Client: The target is the bacterial CRISPR-associated endoribonuclease Cas2: MFYLVCFDIVDDSSRQKVAKALKGYGTRVQKSVFECPELTEKQFLKLKEKMEGLIDSGEDSVRYYRLCGQCLPQCELSGFGERPQKRNYKVL

The starting antibody Fv, numbered sequentially along each chain, is: VH: QVQLVQSGAEVKKPGASVKVSCKAFGYIFTLYYMHWVRQAPGQGLEWVGWIKARNGETNYAQKFQGRVTMTRDTSISTAYMELSRLRSDDTAVYYCARGPGPQGGYSIWGQGTMVTVSS VL: DIQMTQSPSSVSASVGDRVTIACRASESTDNFLNWYQQRPGKAPQLLIYADDTSESGVPSRFSGSGSGTDFTLTINSLQPEDFATYYCQQSDESSTTFGGGTKLEIK

Consultant: Every structure and outcome here comes from computational prediction, not from an assay.

Client: The first step puts lysine in place of VH Arg98. Does predicted binding drop?

Consultant: Yes, it drops. The arginine forms a salt bridge with target Glu38, while the lysine variant cannot be placed reliably. Charge alone seems insufficient; arginine's reach and broad tip may matter.

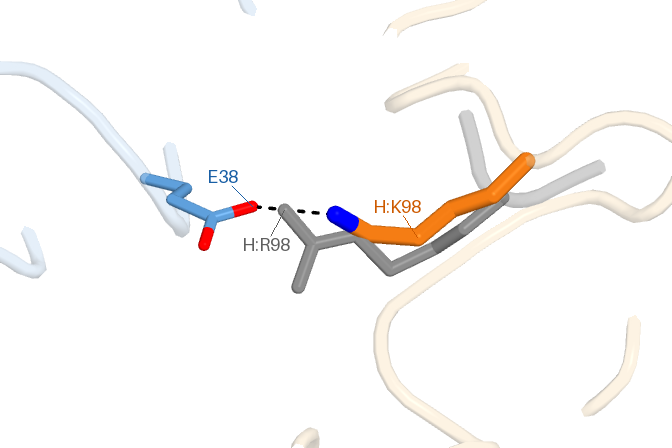
Lysine in place of VH Arg98 near Glu38, with the old side chain gray, the new orange and the target blue. Dashes in these pictures mark polar contacts in a single prediction; the text counts only contacts that most of the models share.

Client: How would you classify glycine in place of VL Ser56?

Consultant: Predicted binding decreases. Serine only grazes target Thr40 and Gln43, yet with glycine the docking becomes uncertain. The contacts explain little; the loop may become too flexible.

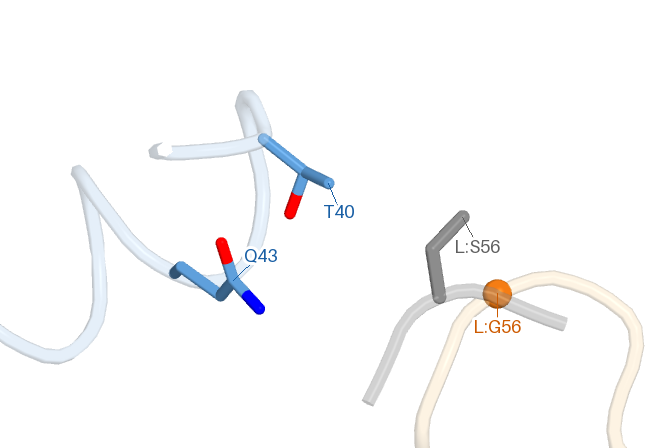
Glycine in place of VL Ser56, with target Thr40 and Gln43.

Client: Does methionine in place of VH Pro100 make binding tighter or looser?

Consultant: Neither, by prediction, so proline stays. Methionine keeps the packing against target Tyr25 and the backbone hydrogen bond to Thr27. It loses target Pro37, while VL Thr53 gains contact with target Gln43.

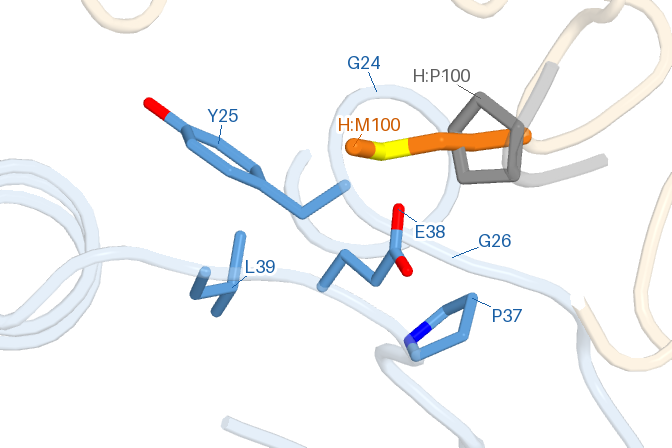
Methionine in place of VH Pro100, with target Tyr25 and Pro37.

Client: How do glutamine in place of VH Pro100 and serine in place of VL Ala50 affect recognition?

Consultant: Modelled recognition suffers. Both original residues rest against target Tyr25, and no dependable complex emerges without them. Polar groups may suit that ring poorly, but neither change can be singled out.

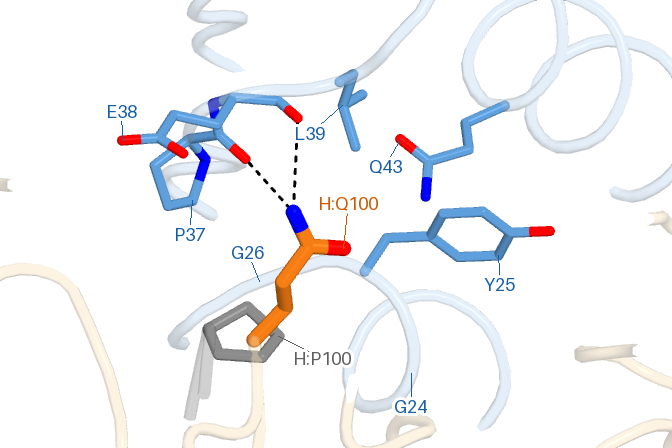
Glutamine in place of VH Pro100, with target Tyr25 and Pro37.

Client: How does phenylalanine in place of VH Tyr32 fare?

Consultant: Far better in the predictions, and it enters the working design. The ring still lies against target Pro37 and now packs against Glu38 instead of hydrogen bonding to it, though VH Ile28 loses target Leu72. Perhaps stripping water from the hydroxyl costs more than its bond repays.

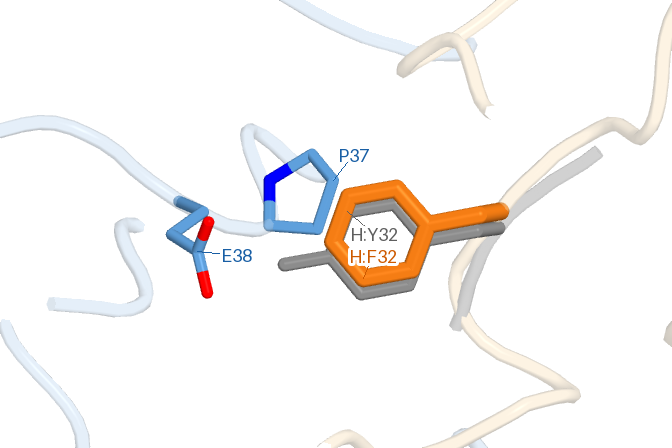
Phenylalanine in place of VH Tyr32, with target Pro37 and Glu38.

Client: Do isoleucine in place of VL Thr53 and glutamine in place of VL Ser54 make a weaker binder?

Consultant: Yes, it is predicted to be weaker. Threonine's hydrogen bond to target Tyr25 and serine's backbone bond to target Gln43 disappear. Isoleucine meets target Lys46 instead, glutamine finds no lasting partner, and the binder shifts, losing bonds to target Lys50.

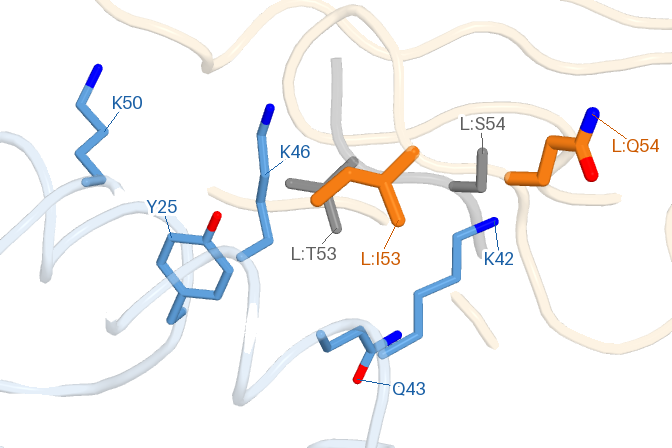
Isoleucine and glutamine in place of VL Thr53 and Ser54, with target Tyr25, Gln43 and Lys46.

Client: Does binding drop with glutamine in place of VL Glu55?

Consultant: No, computed binding holds steady, and the working design stands. A hydrogen bond to target Gln43 fades to a glancing contact, suggesting that it contributes little.

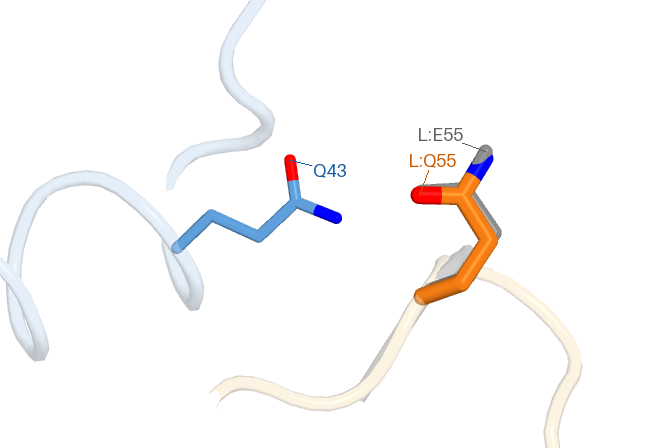
Glutamine in place of VL Glu55, with target Gln43.

Client: Is binding increased, decreased or unchanged with valine in place of VL Phe32?

Consultant: Unchanged, as modelled, so valine is not adopted. It retains target Lys20 and Gly24 but loses Ala21. Other VL contacts lapse too, possibly offset by VH Arg54 reaching target Arg83 and Pro84.

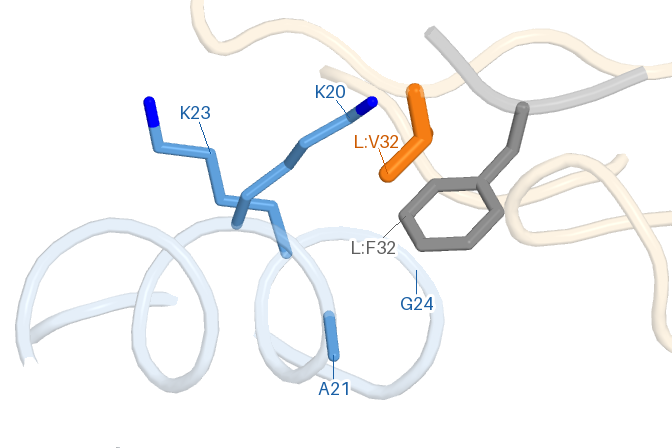
Valine in place of VL Phe32, with target Lys20, Ala21 and Gly24.

Client: With serine in place of VH Tyr33, is binding tighter or looser?

Consultant: It is expected to be far looser. Tyrosine leans on target Thr27, and with serine no convincing binding arrangement appears. The small side chain probably cannot fill the ring's space.

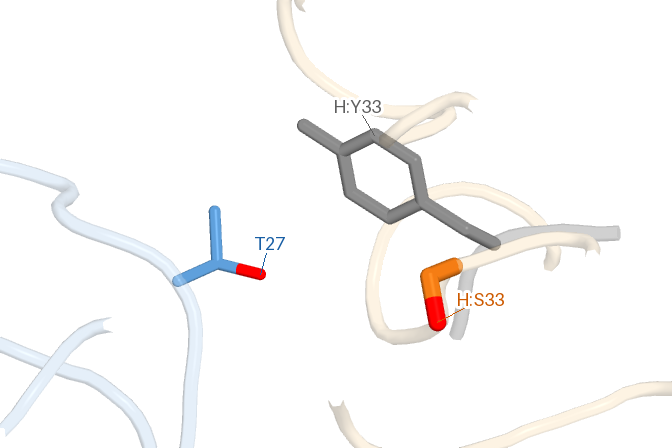
Serine in place of VH Tyr33, with target Thr27.

Client: What happens to recognition with tyrosine in place of VH Phe32 and proline in place of VL Asp52?

Consultant: Predicted recognition suffers. Tyrosine adds a hydrogen bond to the backbone of target Pro37, but proline forfeits salt bridges to target Lys46 and Lys50, and the binder moves. Tyrosine already ranks below phenylalanine here, so proline's share is unclear.

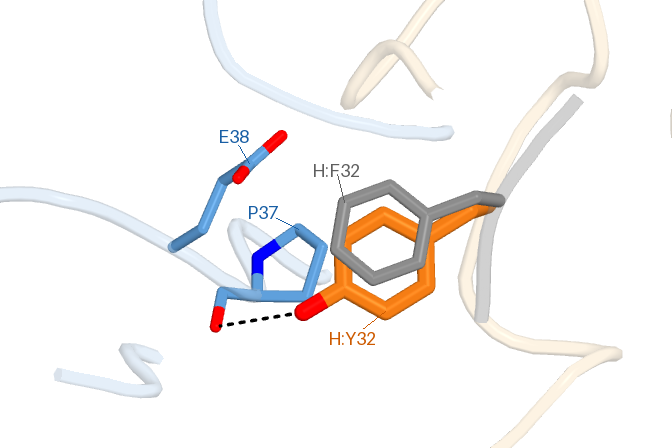
Tyrosine in place of VH Phe32, with target Pro37 and Glu38.

Client: How do threonine in place of VL Asp30 and alanine in place of VL Thr53 fare?

Consultant: Worse, by prediction. The new threonine touches target Lys20 as aspartate does, but alanine gives up the contacts with target Tyr25 and Gln43. The binder repositions and loses bonds to target Lys50; either change could contribute.

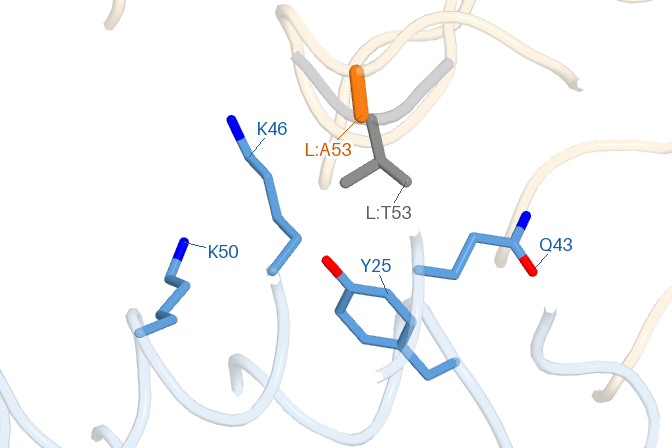
Alanine in place of VL Thr53, with target Tyr25, Gln43, Lys46 and Lys50.

Client: Does phenylalanine in place of VL Thr53 weaken binding?

Consultant: Yes, modelled binding is far weaker. Threonine's hold on target Tyr25 and Gln43 goes, the ring finds no stable partner, and neighbouring VL residues lose contacts with target Tyr25, Lys46 and Lys50. This spot appears to suit a small hydroxyl-bearing side chain.

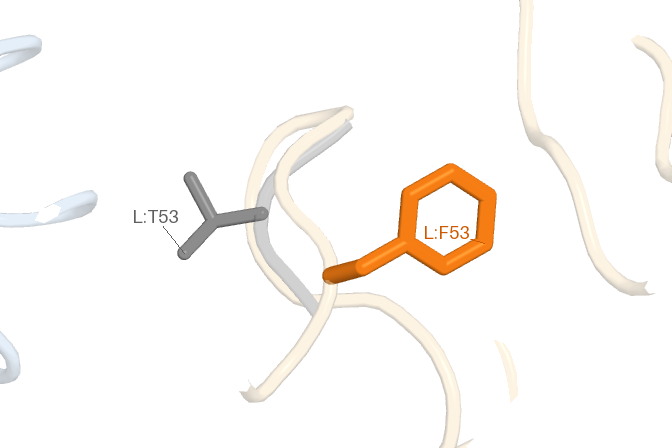
Phenylalanine in place of VL Thr53, with the old binder overlaid on the new pose and no target residue near enough to draw.

Client: Take aspartate in place of VH Glu57 and serine in place of VH Gly101. Does binding drop?

Consultant: No, predicted binding climbs, and both join the working design. Where glycine only brushes the target, serine hydrogen bonds to the backbone of target Lys23 and nestles against Gly26. VL Thr53 also gains target Lys46. Neither acid at VH 57 makes a persistent contact, so serine is the likelier contributor, though no step separates the two.

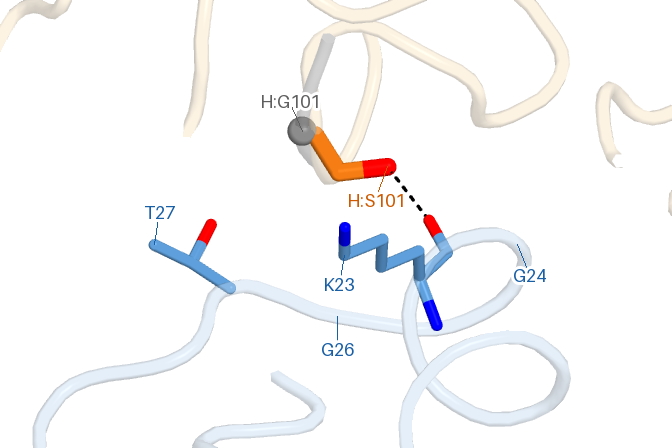
Serine in place of VH Gly101, with target Lys23 and Gly26.

Client: How would you classify asparagine in place of VL Phe32 with glutamine in place of VL Glu55?

Consultant: Computed binding increases, and both are carried forward. Asparagine trades the ring's packing for hydrogen bonds to the backbone of target Lys20 and Gly24. Glutamine again only skims target Gln43. Its neutral showing alone, in an earlier design, points to asparagine as the probable source of the gain.

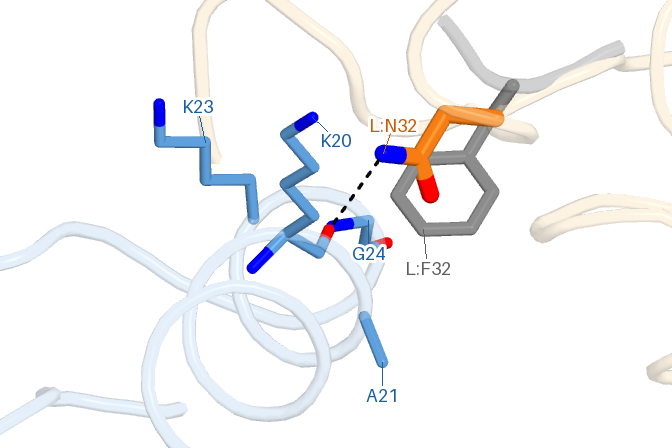
Asparagine in place of VL Phe32, with target Lys20 and Gly24.

Client: Is binding tighter or looser with lysine in place of VH Pro100 and tyrosine in place of VL Thr53?

Consultant: Far looser, the predictions say. Both original residues contact target Tyr25, and the variant has no trustworthy placement. A ring at VL 53 may again be too bulky, but lysine could also hurt.

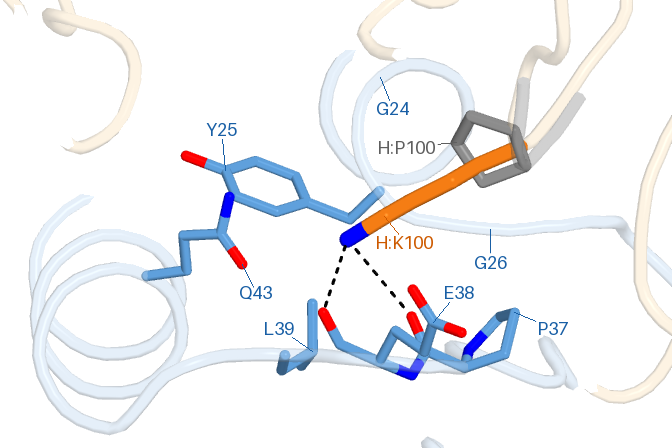
Lysine in place of VH Pro100, with target Tyr25 and Pro37.

Client: How does glutamine in place of VH Gly104 affect recognition?

Consultant: Predicted recognition suffers greatly. Glycine lightly touches target Lys23 and Gly24, and glutamine leaves the complex poorly defined. Such faint contacts cannot explain this; the loop may need glycine's small size or backbone freedom.

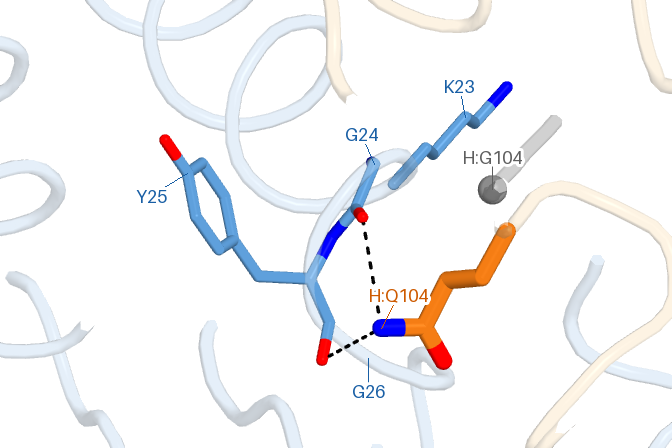
Glutamine in place of VH Gly104, with target Lys23 and Gly24.

Client: How does aspartate in place of VL Asn32 fare?

Consultant: Worse, as modelled. The hydrogen bonds to the backbone of target Lys20 and Gly24 vanish. The likely reason is that asparagine's amide can donate hydrogen bonds to backbone carbonyls, whereas the similarly shaped aspartate cannot.

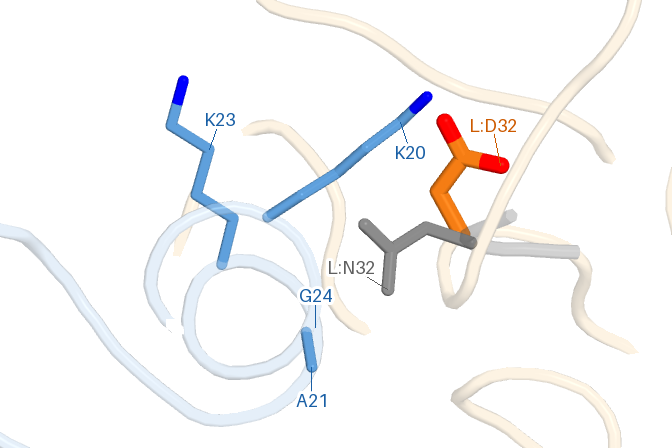
Aspartate in place of VL Asn32, with target Lys20 and Gly24.

Client: Do tryptophan in place of VH Phe32 and arginine in place of VH Pro100 weaken binding?

Consultant: Yes, weaker binding is expected. Tryptophan keeps the packing against target Pro37 and Glu38, and arginine adds hydrogen bonds to their backbone. However, VH Leu31, VH Ser101 and VL Asn32 lose contacts with target Pro37, Gly26 and Gly24, respectively. The combined bulk may displace these residues.

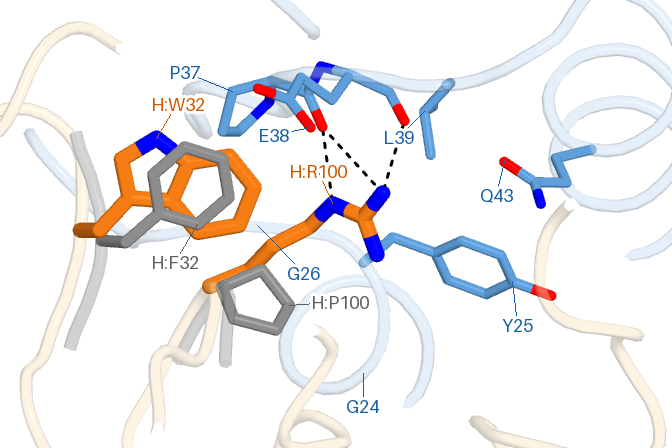
Tryptophan and arginine in place of VH Phe32 and Pro100, with target Tyr25, Pro37 and Glu38.

Client: Which design ranks highest overall?

Consultant: The one with VH Phe32, Asp57 and Ser101 plus VL Asn32 and Gln55, predicted to bind far better than the start: VH: QVQLVQSGAEVKKPGASVKVSCKAFGYIFTLFYMHWVRQAPGQGLEWVGWIKARNGDTNYAQKFQGRVTMTRDTSISTAYMELSRLRSDDTAVYYCARGPSPQGGYSIWGQGTMVTVSS VL: DIQMTQSPSSVSASVGDRVTIACRASESTDNNLNWYQQRPGKAPQLLIYADDTSQSGVPSRFSGSGSGTDFTLTINSLQPEDFATYYCQQSDESSTTFGGGTKLEIK

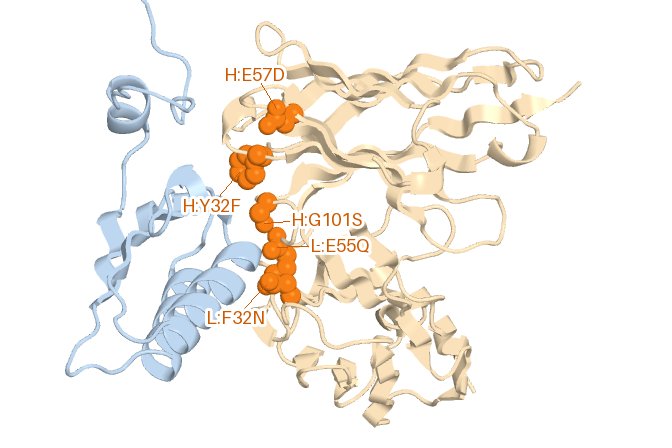
The whole final complex, with the target pale blue, the binder pale orange and side chains differing from the start as orange spheres.

Client: What does this target want from a binder?

Consultant: The predictions favour phenylalanine at VH 32 against target Pro37 and Glu38, tyrosine at VH 33 against target Thr27, and proline or methionine at VH 100 beside target Tyr25. They also favour compact hydrogen bond donors: VL Thr53 for target Tyr25, and VL Asn32 and probably VH Ser101 for the target backbone from Lys20 to Gly24.

Complementary charges surround these contacts. VH Arg98 and Arg54 pair with target Glu38 and Glu35, while VL Asp30, Asp52 and Glu93 meet the target's lysines.

The predictions argue against lysine at VH 98, serine at VH 33, a large ring at VL 53 and aspartate at VL 32. They also favour keeping VH Gly104 and VL Ser56, however little those residues touch the target.